The target is a DUF4287 domain-containing protein from Streptomycetaceae. Its binding site is a largely helical surface, rich in histidines and bordered by loops.

Target sequence: MTATAPHGPASYFPSIEKKYGRPIAEWKDLVRASPLTRHMQLVAWLKSEYGLGHGHANALVAHTLAEHTQSTGNAEGTGNAEGSAAV

Starting minibinder, 94 residues: SDEEDGFSEEEVEEILENASAFVSYYLIFGGPSELGRRIAYRFFSDEFIENVRKKVRKLSRKRIRRVMRKIYKDDFPDEEIEKEVELVISEFKN

Computed backbone of the complex, before any changes:
């Protein structure tokens, strides 16, 4: 059940909670506590360590990183950009 | 066949996972948005984006759709997958 058909990463948070048995707040805490800082690293980590489907992992990481950027004001620019300093 | 673009199925999956990571930020506000696009650029370098674009341009629209449906079929309904397919095509193909 849902009263609406929301879009974007947050629209699938109930599905994530149901499928993996863990509240979204705990997933966000795991992502924020990870030593990994880049989008694709975090996605791969969630997939390998917790068995998330790719779409669910991708949505969770995008929402968490976007939320962090807004809350910190991003005083240090884009140091976490995917592909920066990559060999 | 699909492999006429020179990529294995696993390589195409990786290409499209990278493309999806970029365009997923477009959607964080409930649908494609310029604000979401600006946020995506904070997390992906121009080099990353151009590399994805070069590779996506080699993929047929048919292969893009089929492989993205494969990647996401257990996570999202077909309607939502198609929205992301069209974003990838719009952003990277051509």
């Amino acid at each position: 059940m849902t009263a609406t058909a929301p879009h974007g990463p947050a629209s699938y948070f109930p599905s994530i909670e149901k499928k993996y048995g863990r509240p979204i707040a705990e997933w966000k805490d795991l992502v924020r506590a990870s030593p990994l800082t880049r989008h694709m690293q975090l996605v791969a980590w969630l997939k390998s360590e917790y068995g998330l489907g790719h779409g669910h992992a991708n949505a969770l990481v995008a929402h968490t990183l976007a939320e962090h950027t807004q809350s910190t004001g991003n005083a240090e620019g884009t140091g976490n950009a995917e592909g920066s300093a990559a060999v | 066949s699909d492999e006429e673009d020179g990529f294995s199925e696993e390589e195409v999956e990786e290409i499209l996972e990278n493309a999806s990571a970029f365009v997923s930020y477009y959607l964080i506000f409930g649908g494609p948005s310029e604000l979401g696009r600006r946020i995506a650029y904070r997390f992906f370098s121009d080099e990353f984006i151009e590399n994805v674009r070069k590779k996506v341009r080699k993929l047929s629209r048919k292969r893009i759709r089929r492989v993205m449906r494969k990647i996401y079929k257990d996570d999202f309904p077909d309607e939502e997958i198609e929205k992301e397919v069209e974003l990838v095509i719009s952003e990277f193909k051509n």

All structures and outcomes here are computed rather than measured, so real binding may differ. Mutations are always in the binder, and each mutant is built on, and compared with, the best design so far.

What does F48N do in helix 3, where the phenylalanine rests against target E82?

Prediction: Computed binding hardly moves, and the mutation is not kept. N48 has no lasting contact, which suggests that the ring contributes little here.

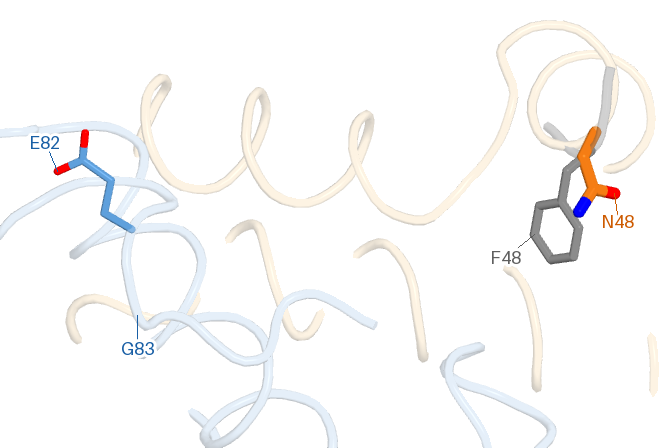
F48N near target E82 and G83, with the old side chain gray, the new one orange and target residues blue. The close-ups each come from a single predicted structure, whose polar contacts are dashed; only those that persist from model to model count as bonds in the text.

Binder S24 hydrogen-bonds to target N58, and loop residue D75 to the backbone of target H54, G55 and H56. What follows from S24A with D75E?

Prediction: The result is about even, so the starting design stays. A24 loses its hydrogen bond, but E75 still reaches the same backbone, which seems to accept either carboxylate.

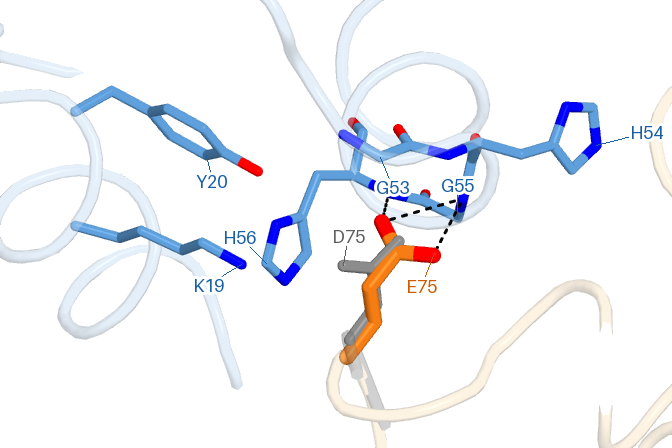
D75E beside target G53, H54, G55 and H56.

Does R42K matter in helix 2, where the arginine touches target T69 and hydrogen-bonds to N74?

Prediction: No real change is expected, and arginine stays. Lysine retains only the T69 contact, so the bond to N74 looks dispensable.

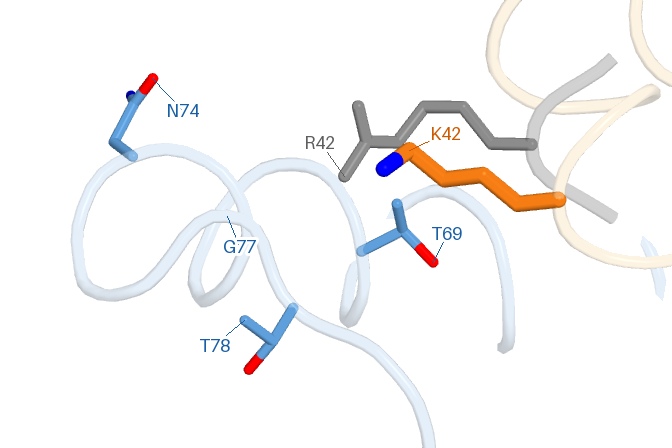
R42K with target T69 and N74.

Next door, binder F43 lies against target L65. What does adding a hydroxyl through F43Y do?

Prediction: Computed binding goes up, making this the best design so far. Y43 keeps the packing and hydrogen-bonds to target T69 and the L65 backbone. The hydroxyl probably helps by finding polar partners at the edge of a nonpolar contact.

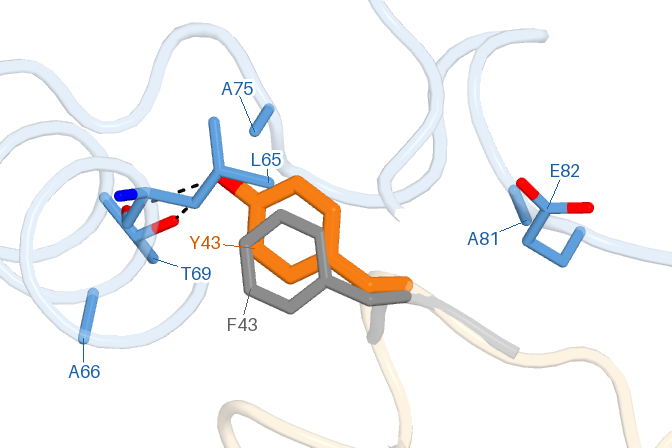
F43Y among target L65, A66 and T69.

Binder F29 meets target Q70, and G30 grazes target H7. How do F29L and G30P fare together?

Prediction: They roughly tie with the best design so far and are set aside. L29 only brushes Q70 and P30 remains marginal at H7, suggesting a tolerant end to helix 1.

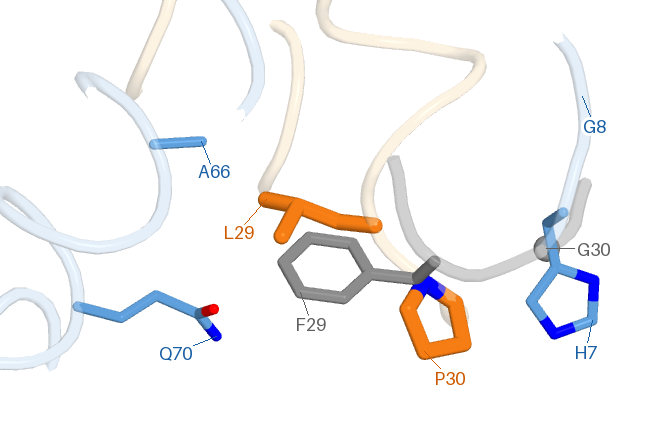
F29L and G30P near target H7 and Q70.

In helix 4, I71 leans on target H54. What if I71N makes it polar?

Prediction: This is expected to hurt, so isoleucine stays. N71 scarcely reaches H54, and an amide is probably a poorer cover for the histidine ring.

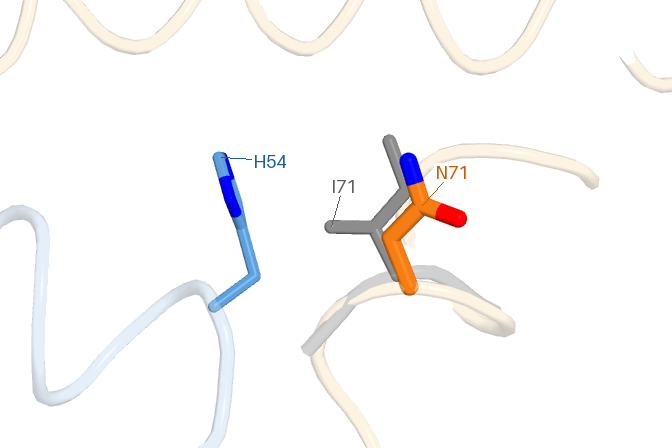
I71N next to target H54.

Binder I28 nestles among target P9, A62, H63 and A66, while F44 touches target H39. What comes of I28W with F44S?

Prediction: The mutant is inferior by the score and is dropped. W28 hydrogen-bonds to H63 but trades P9 and A62 for target E67 and Q70, while S44 makes little contact. Either the added bulk or the lost ring could be responsible.

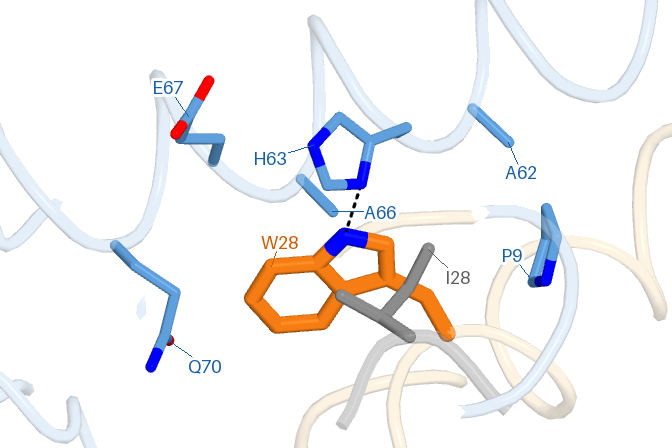
I28W with target P9, A62, H63 and A66.

Binder Y25 hydrogen-bonds to target H39 and lies across A62, L65 and A66, whereas binder P32 has no regular partner. What about Y25K with P32Q?

Prediction: Computed binding goes down sharply, and neither mutation is kept. The binder can no longer be placed reliably. A likely cause is swapping a ring for a charge on a mostly nonpolar patch, though losing the loop proline may contribute.

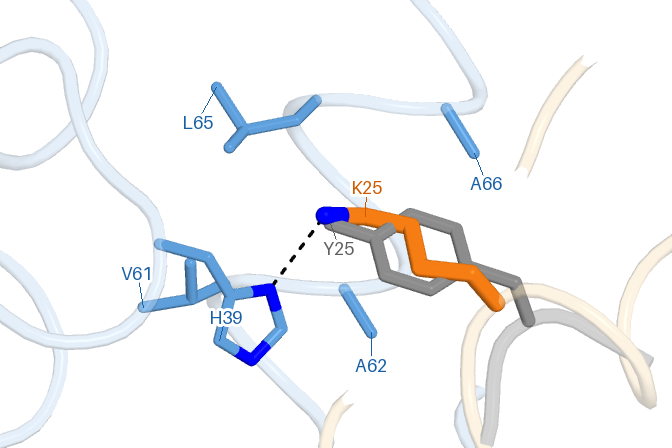
Y25K with target H39, A62, L65 and A66.

Suppose I28H and Y72H put histidines at the contact around target H63 and at binder Y72's contact with target H54 and G55. What happens?

Prediction: The pair is expected to hurt and is discarded. H28 hydrogen-bonds to H63 but leaves target A62, and H72 makes only glancing contact. The new bond apparently cannot repay the lost packing.

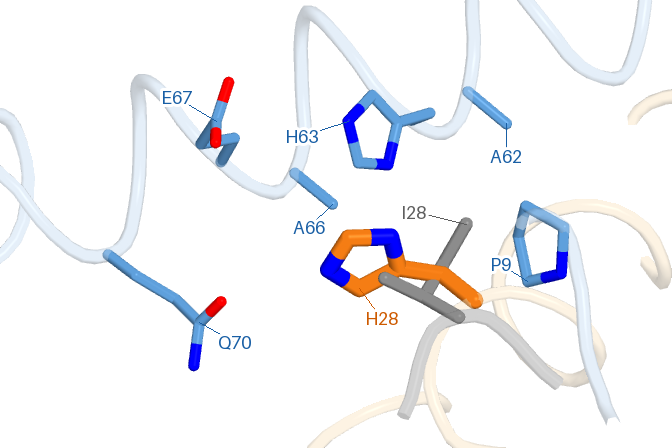
I28H among target P9, A62, H63 and A66.

Binder E17 touches target H54, and D75 holds the target backbone from H54 to H56. What is the effect of E17K with D75E?

Prediction: This mutant is superior by the score, and both mutations carry forward. E75 bonds to the G55 and H56 backbone, while K17 still touches H54 but sits near the like charge of target K47. These contacts do not explain the gain, and D75E was neutral alongside S24A, so neither mutation earns sole credit.

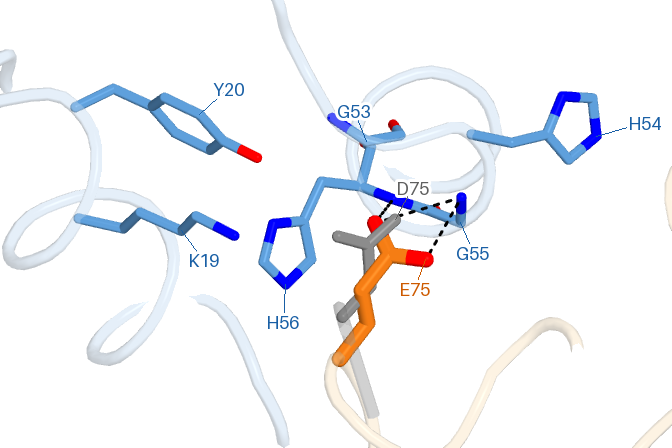
D75E facing target G53, H54, G55 and H56.

Binder Y43 bonds to target L65 and T69, and Y72 covers target H54 and G55. Where do Y43F and Y72E lead?

Prediction: Computed binding falls steeply, so both tyrosines stay. F43 touches L65 without the hydroxyl's bonds, and E72 nearly loses contact. Undoing the earlier gain probably costs something, and a charge in place of the second ring may add to it.

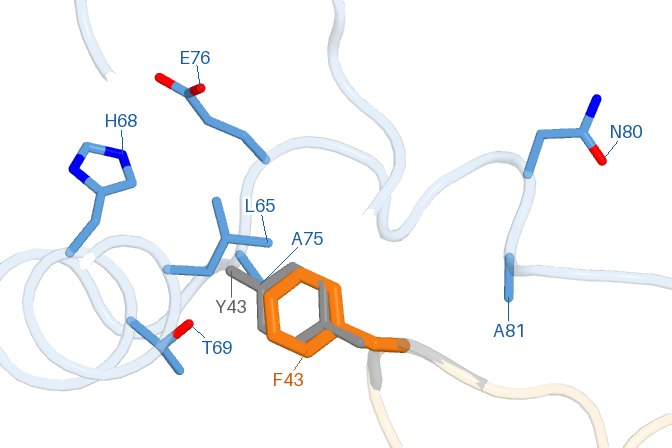
Y43F near target L65, H68 and T69.

With Y25 on target H39, A62 and A66, and E75 on the target backbone at G55 and H56, how does Y25R plus E75H turn out?

Prediction: It is far inferior by the score and is rejected. No dependable bound arrangement emerges. A positive charge has again replaced Y25, but removing the backbone-binding carboxylate could also matter.

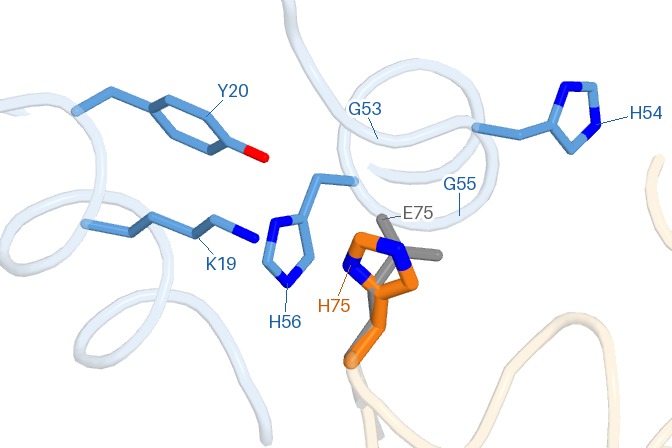
E75H, overlaid on the earlier design's pose, near target G53 through H56.

Binder F44 contacts target H39 and E82, while E84 in helix 5 has no stable partner. What do F44L and E84M bring?

Prediction: They are expected to help and join the best design so far. L44 sits against target H39 and M40, and the backbone of binder Y43 bonds to that of H39. M84 makes no lasting contact. Leucine may fit this patch better, though the two mutations are not tested apart.

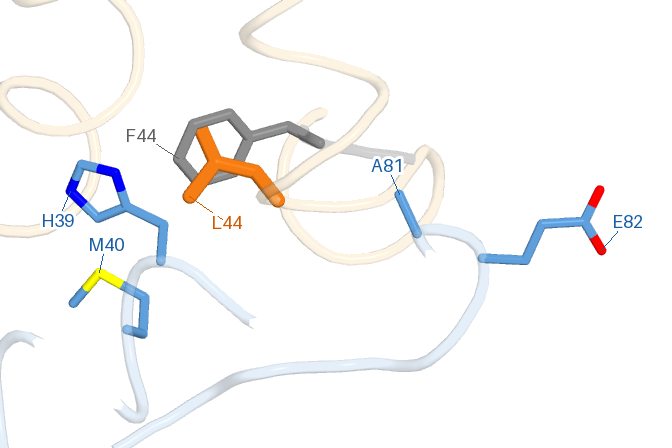
F44L with target H39, M40 and E82.

Binder I28 now touches target P6, A62, H63 and A66, and Y26 has no consistent contact. What results from Y26H with I28S?

Prediction: Computed binding goes down, and the pair is left behind. S28 bonds to the H63 backbone but gives up the packing. Serine is probably too small and polar, although an indirect effect of Y26H is possible.

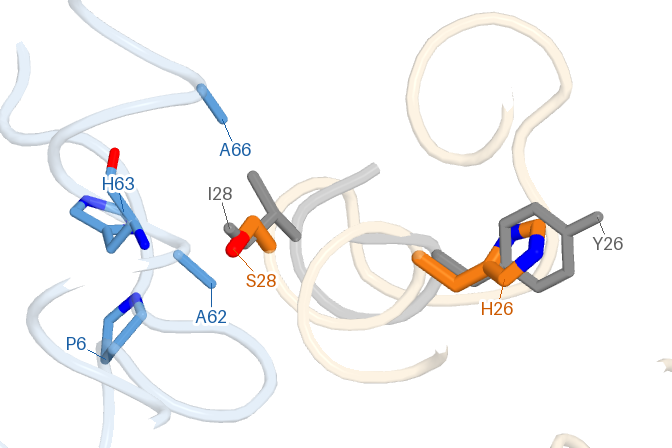
I28S and Y26H with target P6, A62, H63 and A66.

How does Y43N alone affect the position where tyrosine touches target L65 and bonds to T69?

Prediction: It is expected to hurt, and tyrosine remains. N43 keeps the L65 contact and the backbone bond to target H39 but misses T69, presumably because it is too short.

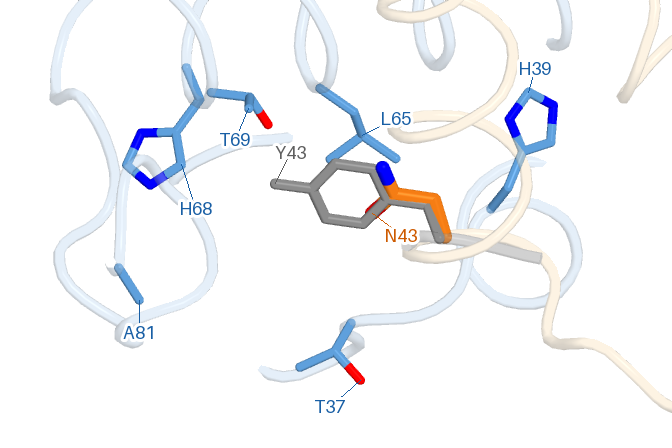
Y43N among target H39, L65 and T69.

Binder I39 rests on target A66 and T69, and Y72 on target G55. What happens with I39M and Y72F?

Prediction: The mutant is inferior by the score and is not adopted. Both positions keep their partners and M39 adds target Q70, but binder I28 loses target A66, and F29 loses target A5 and Q70. Methionine may disturb its neighbors, or the missing hydroxyl may matter.

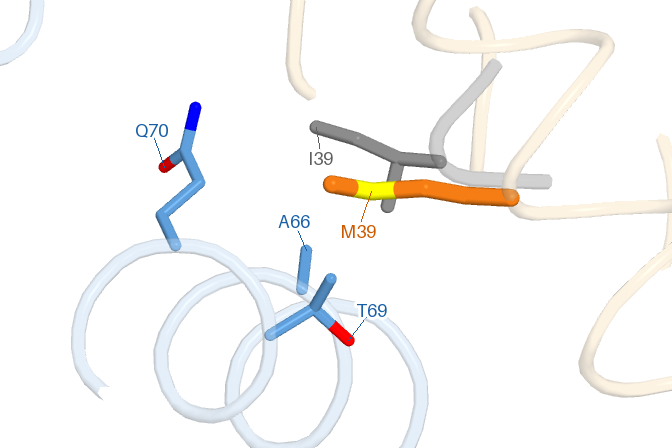
I39M beside target A66, T69 and Q70.

The best design overall carries E17K, F43Y, F44L, D75E and E84M. Its complex is confidently modelled, and its computed binding is far better than at the start.

Final sequence: SDEEDGFSEEEVEEILKNASAFVSYYLIFGGPSELGRRIAYRYLSDEFIENVRKKVRKLSRKRIRRVMRKIYKDEFPDEEIEKMVELVISEFKN

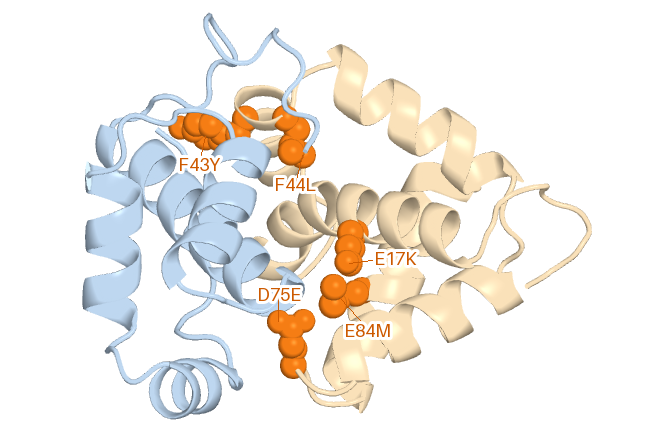
The final complex, with the target pale blue, the binder pale orange and side chains that differ from the start as orange spheres.

For this target, the predictions favor a binder that covers H39 and the helical face from A62 to T69 with nonpolar surface edged by hydrogen bonds. The clearest preference is tyrosine at binder position 43, which reaches target T69 where phenylalanine and asparagine do not. Paired mutations more tentatively support binder Y25, branched nonpolar side chains at 28 and 39, and leucine at 44.

At target G53 to H56, the predictions favor a carboxylate at binder position 75 to accept backbone hydrogen bonds, with I71 and Y72 retained nearby. They argue against a positive charge at binder position 25, bulky or polar replacements at 28, and giving up packing to gain a single hydrogen bond.